Target, translation initiation factor 6 from the DPANN group: MAKAMKMDVNGDPNIGLYGIATDKFCLLGKVVPKKHIKKIEQTLGVPVYQIKLYGTDLIGIFAVGNSKCVLIPDIMFDSELEELKKLPIKFVTINTEKTALNNNIVCNDEIAIVSKDYTKDEVKQIKQALGVKVIQTNIAGTNLPGSCTTMTNKGAICNPNASDHEVKKIEKEFGKEIGLGTINLGNNFVSSGLIANSNGFIVGELTSGHEIMRIDESLGFVD

Starting minibinder: MIELTETERKMVQKMADSMKENADEITDEKYKKMSKALLDMLAAFATRRGHAGMEEAAEELLK

The target site combined nonpolar side chains (L17, Y54, L58, I61, I75, F77, L144, F189) with acidic ones (D57, D74, D78, E97) and loop backbone around T99. The binder met it mainly through helices 1 and 2. All structures and binding effects here were computed, and none was measured.

## Variant 1: M15F, K33R

Binder M15 lay against target Y54, while binder K33 formed a salt bridge with target D74 and a hydrogen bond with N95. The predicted effect was positive, and this became the running best. F15 touched target Y54 and T56. R33 kept the bridge, met target I75 and hydrogen-bonded to the T96 backbone. The broad ring or arginine's longer reach may have helped.

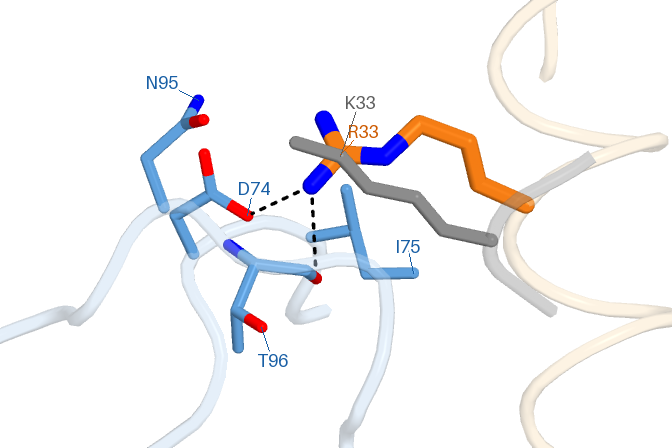
K33R beside target D74, I75, N95 and T96, with the old side chain gray, the new one orange and target residues blue. These views use one predicted model apiece and draw its polar contacts as dashes; some don't hold up in repeat predictions, and the text doesn't count them.

## Variant 2: K30Y, D40Q

Binder K30 hydrogen-bonded to the backbone of target M76, and binder D40 to target T99. The pair was expected to reduce affinity and was dropped. Y30 added contacts with target I75 and F77, and Q40 with E97 and K98, but binder S18 and E25 lost F77. Those losses, or the removed charges, may have outweighed the gains.

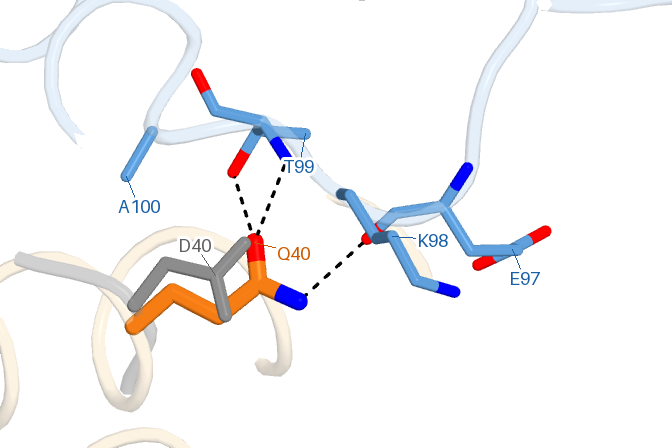
D40Q with target E97, K98, T99 and A100.

## Variant 3: M34Q, G50E

Binder M34 rested on target Y54 and F77, and binder G50 grazed target N187 and F189. By the model, this variant was far less likely to bind. It could not be placed reliably. A polar amide may have suited the aromatic patch poorly, or the binder's loop may have needed glycine's flexibility.

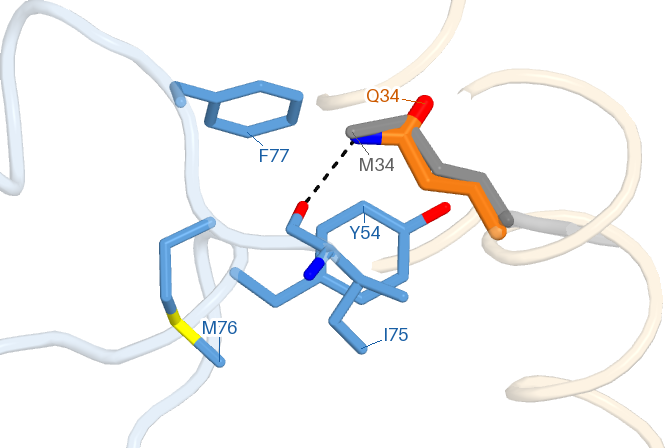
M34Q with target Y54, I75, M76 and F77.

## Variant 4: F15H, G50I

Binder F15 covered target Y54 and T56, while loop residue G50 was at the interface's edge. The predicted effect was strongly negative. Again no dependable binding geometry emerged. Both variants replacing G50 ended this way, casting suspicion on that position, although the more polar histidine could also have contributed.

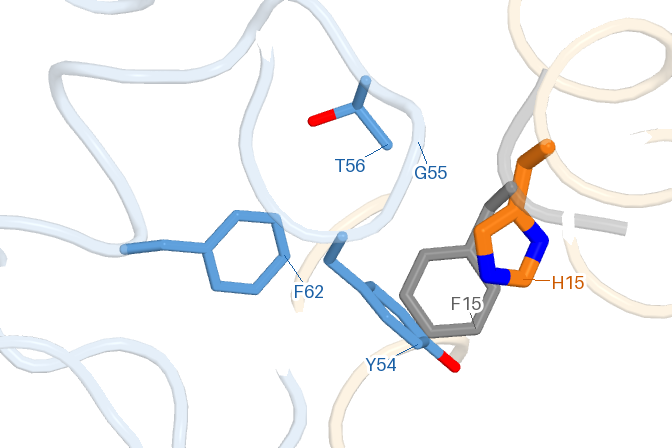
F15H with target Y54, G55, T56 and F62.

## Variant 5: T47N

Binder T47, in helix 2, touched target L144 and F189. Predicted binding stayed about the same, and the swap was not kept. N47 retained both neighbors and hydrogen-bonded to target S147, perhaps merely replacing a bond to water.

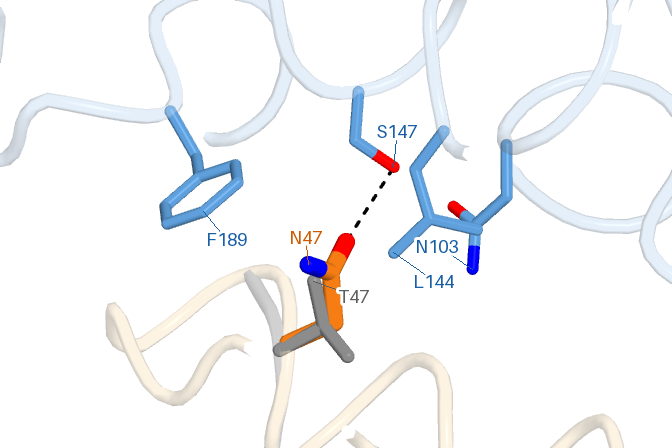
T47N with target N103, L144, S147 and F189.

## Variant 6: F15S

This swap removed the binder ring lying against target Y54 and T56. It was expected to reduce affinity. S15 touched Y54 and bonded to its backbone but missed T56, and binder K14 lost its salt bridge to target D57. The ring's bulk probably helped seat helix 1.

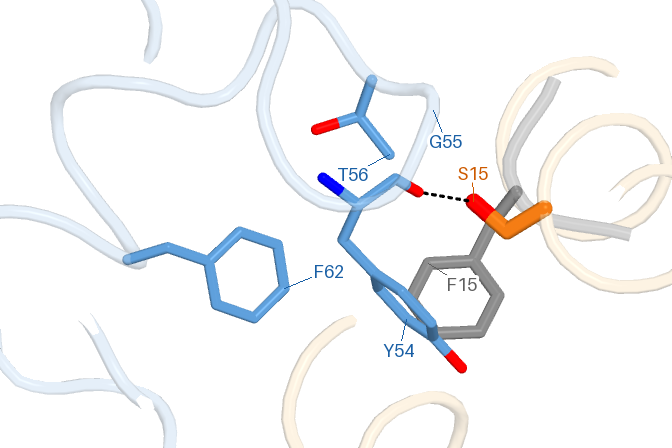
F15S with target Y54, G55, T56 and F62.

## Variant 7: M11Q

Binder M11, in helix 1, contacted target V31, T56, D57 and L58. With glutamine, the design was more likely to bind, by the model, and became the running best. Q11 stayed against L58 and hydrogen-bonded to both the side chain and backbone of D57. Its amide apparently satisfied polar groups that methionine could only cover.

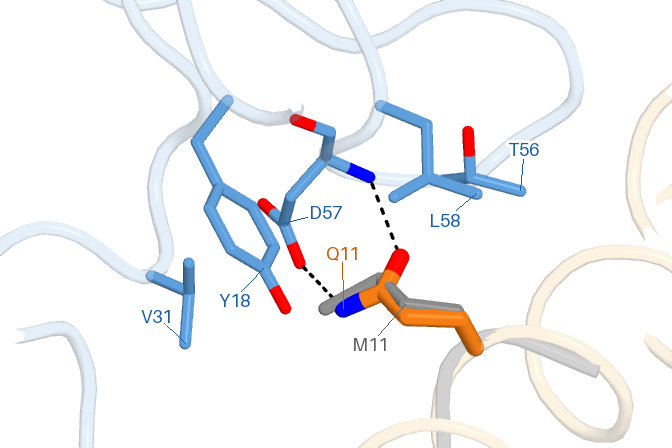
M11Q with target Y18, V31, T56, D57 and L58.

## Variant 8: Q11Y, L62H

Binder Q11 was hydrogen-bonded to target D57, whereas L62, in helix 3, had no lasting target contact. Predicted affinity fell sharply. Y11 reached target Y18 and T56 and still bonded to the D57 side chain, but lost the backbone bond. The ring may have fitted poorly, or H62, still off the interface, may have disturbed the fold.

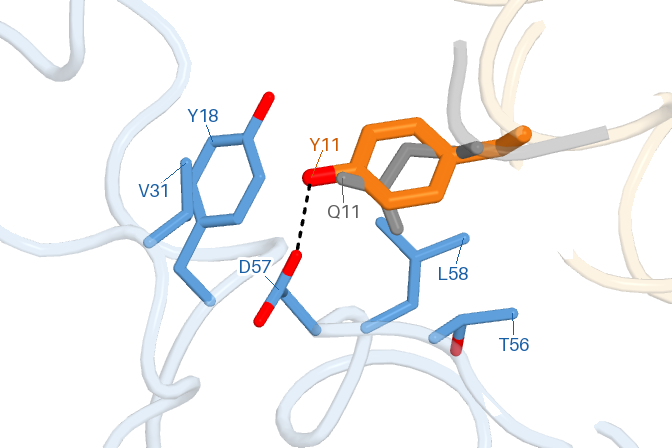
Q11Y with target Y18, V31, T56, D57 and L58.

## Variant 9: F15M, F45W

Binder F15 sat against target Y54 and T56, and binder F45 against target L58 and I61. Together the swaps had a large negative predicted effect. M15 kept its neighbors and added target F62, while W45 traded I61 for L17. Tryptophan may have been too bulky, though losing the ring at 15 could also have mattered.

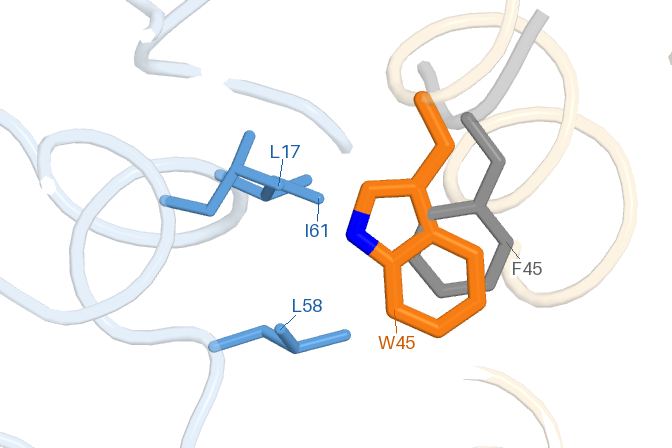
F45W with target L17, L58 and I61.

## Variant 10: T47N, M54I

Binder T47 touched target F189, and binder M54, in helix 3, had no consistent partner. The predicted effect was neutral, so neither swap was kept. N47 again bonded to target S147 without evident benefit, and I54 stayed clear of the target.

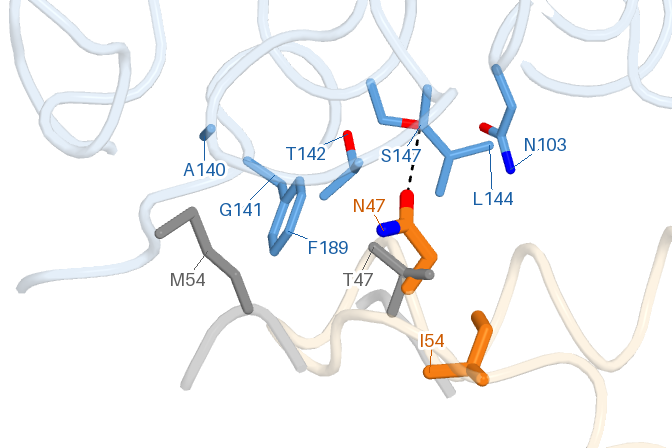
T47N and M54I with target residues including L144, S147 and F189.

## Variant 11: D40T, M54S

Binder D40 hydrogen-bonded to the side chain and backbone of target T99, while binder M54 lacked a steady contact. This variant was less likely to bind, by the model. T40 only touched target A100, S54 found no partner, and binder K36 lost its salt bridge to target E97. Losing these polar links was a plausible cause.

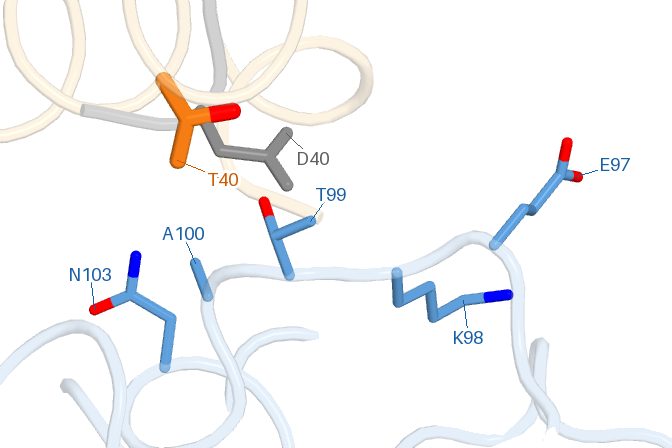
D40T with target E97, K98, T99, A100 and N103.

## Variant 12: M54I

Binder M54, with no regular target partner, was now swapped alone. No real change in affinity was predicted, and methionine stayed. I54 also remained off the interface, which probably explained the tolerance.

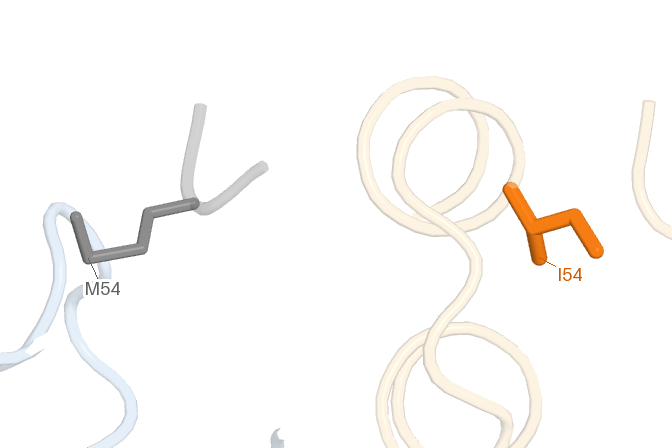
M54I, with the old binder laid onto the new pose and no target residue close enough to draw.

## Variant 13: E25K

Binder E25 touched target F77 and bonded to the D78 backbone, close to that residue's like charge. Reversing the charge left predicted binding essentially unchanged, and the swap was dropped. K25 made no lasting contact, so relief from repulsion may have been offset by the lost interactions.

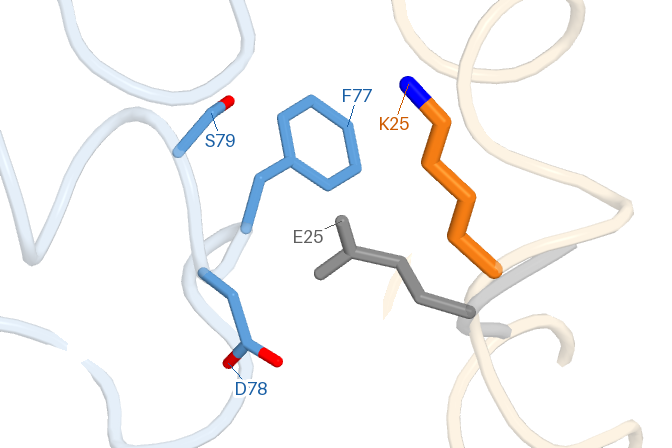
E25K with target F77, D78 and S79.

## Variant 14: N22D, T47Q

Binder N22 lay against target F77, and binder T47 against target F189. The swaps were expected to reduce affinity greatly. Both aromatic contacts survived and Q47 bonded to target S147, but binder S18 lost its bond to the target Y54 backbone. D22 may have been repelled by target D78, next to F77.

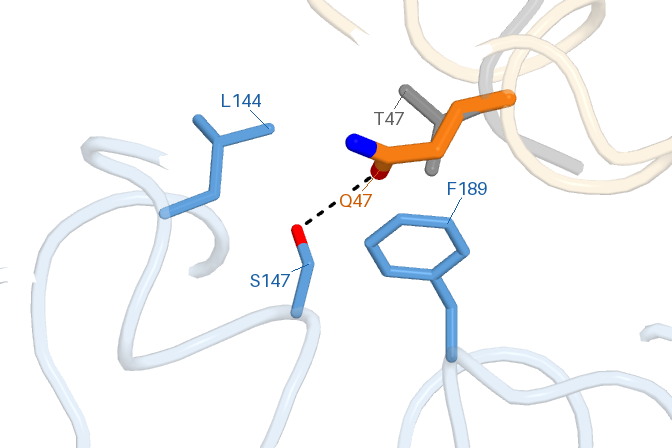
T47Q with target L144, S147 and F189.

## Variant 15: K14Q, N22D

Binder K14 formed a salt bridge with target D57, and binder N22 touched target F77. The model rated this variant much less likely to bind. Q14 replaced the bridge with hydrogen bonds to D57 and the target G55 backbone. D22 kept F77, but binder S18 again lost its Y54 bond. Both swaps made the binder more negative, probably a poor match for this acidic surface.

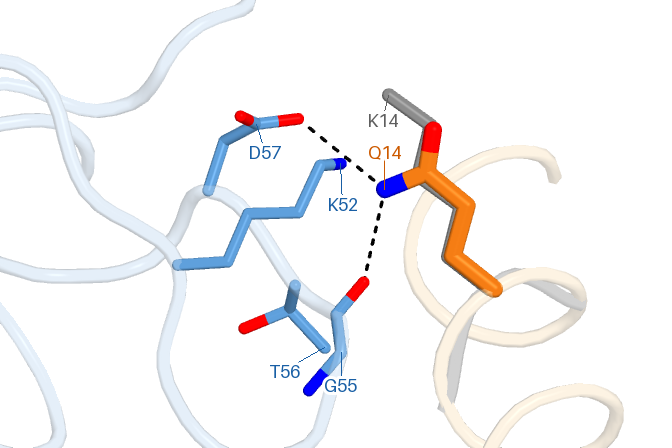
K14Q with target K52, G55, T56 and D57.

## Variant 16: L61Y

Binder L61, in helix 3, had no persistent target contact. The predicted effect was negligible, and leucine was retained. Y61 likewise stayed away, presumably leaving the interface undisturbed.

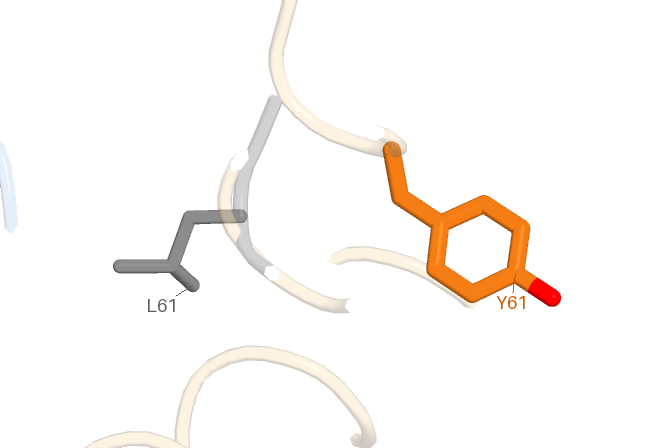
L61Y, with the old binder overlaid on the new pose and no target residue near enough to show.

## Variant 17: M34L, D40E

Binder M34 nestled against target Y54, I75 and F77, and binder D40 bonded to target T99. This pair was expected to enhance affinity and became the running best. L34 kept the same nonpolar neighbors. E40 preserved the T99 bonds, touched target K98 and bonded to the A100 backbone. Glutamate's extra length may have helped, or leucine may have fitted more snugly.

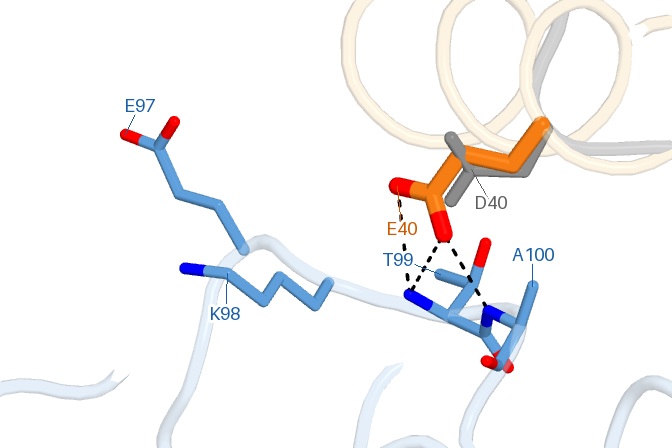
D40E with target E97, K98, T99 and A100.

## Variant 18: T5N, R49P

Binder T5, in a loop, had no steady partner, and R49, ending helix 2, brushed target N187. The predicted effect was negative, and the running best stood. N5 grazed target D12 and P49 still grazed N187. These faint contacts explained little, though proline may have distorted the helix end.

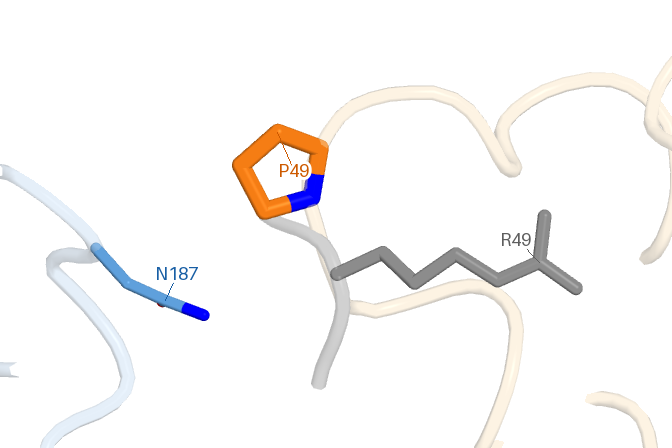
R49P with target N187.

## What the predictions favored

The best design overall was variant 17: MIELTETERKQVQKFADSMKENADEITDEKYKRLSKALLEMLAAFATRRGHAGMEEAAEELLK

It carried M11Q, M15F, K33R, M34L and D40E, had a confidently modelled interface, and was predicted to bind far better than the start. Only M11Q among these was introduced alone.

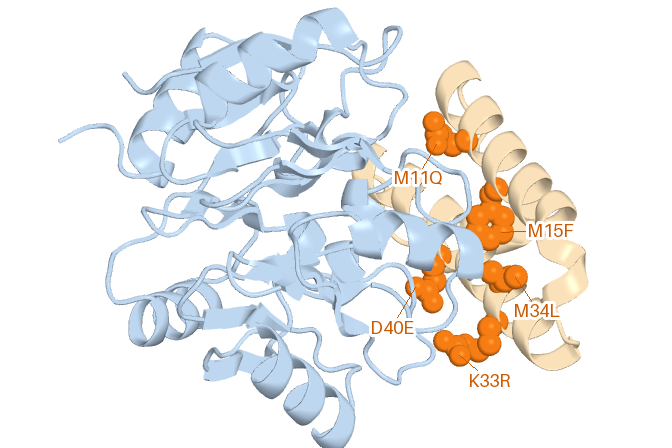
The final complex, with the target pale blue, the binder pale orange and side chains differing from the start as orange spheres.

The predictions favored nonpolar binder residues over the target's hydrophobic patches: phenylalanine at 15 and leucine at 34 around Y54, with M41 and F45 against L58. Around these, they favored glutamine at 11 and lysine at 14 for target D57, arginine at 33 for D74, and glutamate at 40 for the T99–A100 loop. Binder positions 25, 47, 54 and 61 tolerated some swaps without gain.

Serine at binder position 15 was disfavored on its own. Other warnings came only from paired swaps, chiefly replacing G50, aspartate at 22, tyrosine at 11, glutamine at 34, tryptophan at 45, proline at 49 and losing the charge at 14 or 40. Overall, the model favored keeping the nonpolar core, pairing the target's acids with basic or amide side chains, and avoiding added negative charge near D78.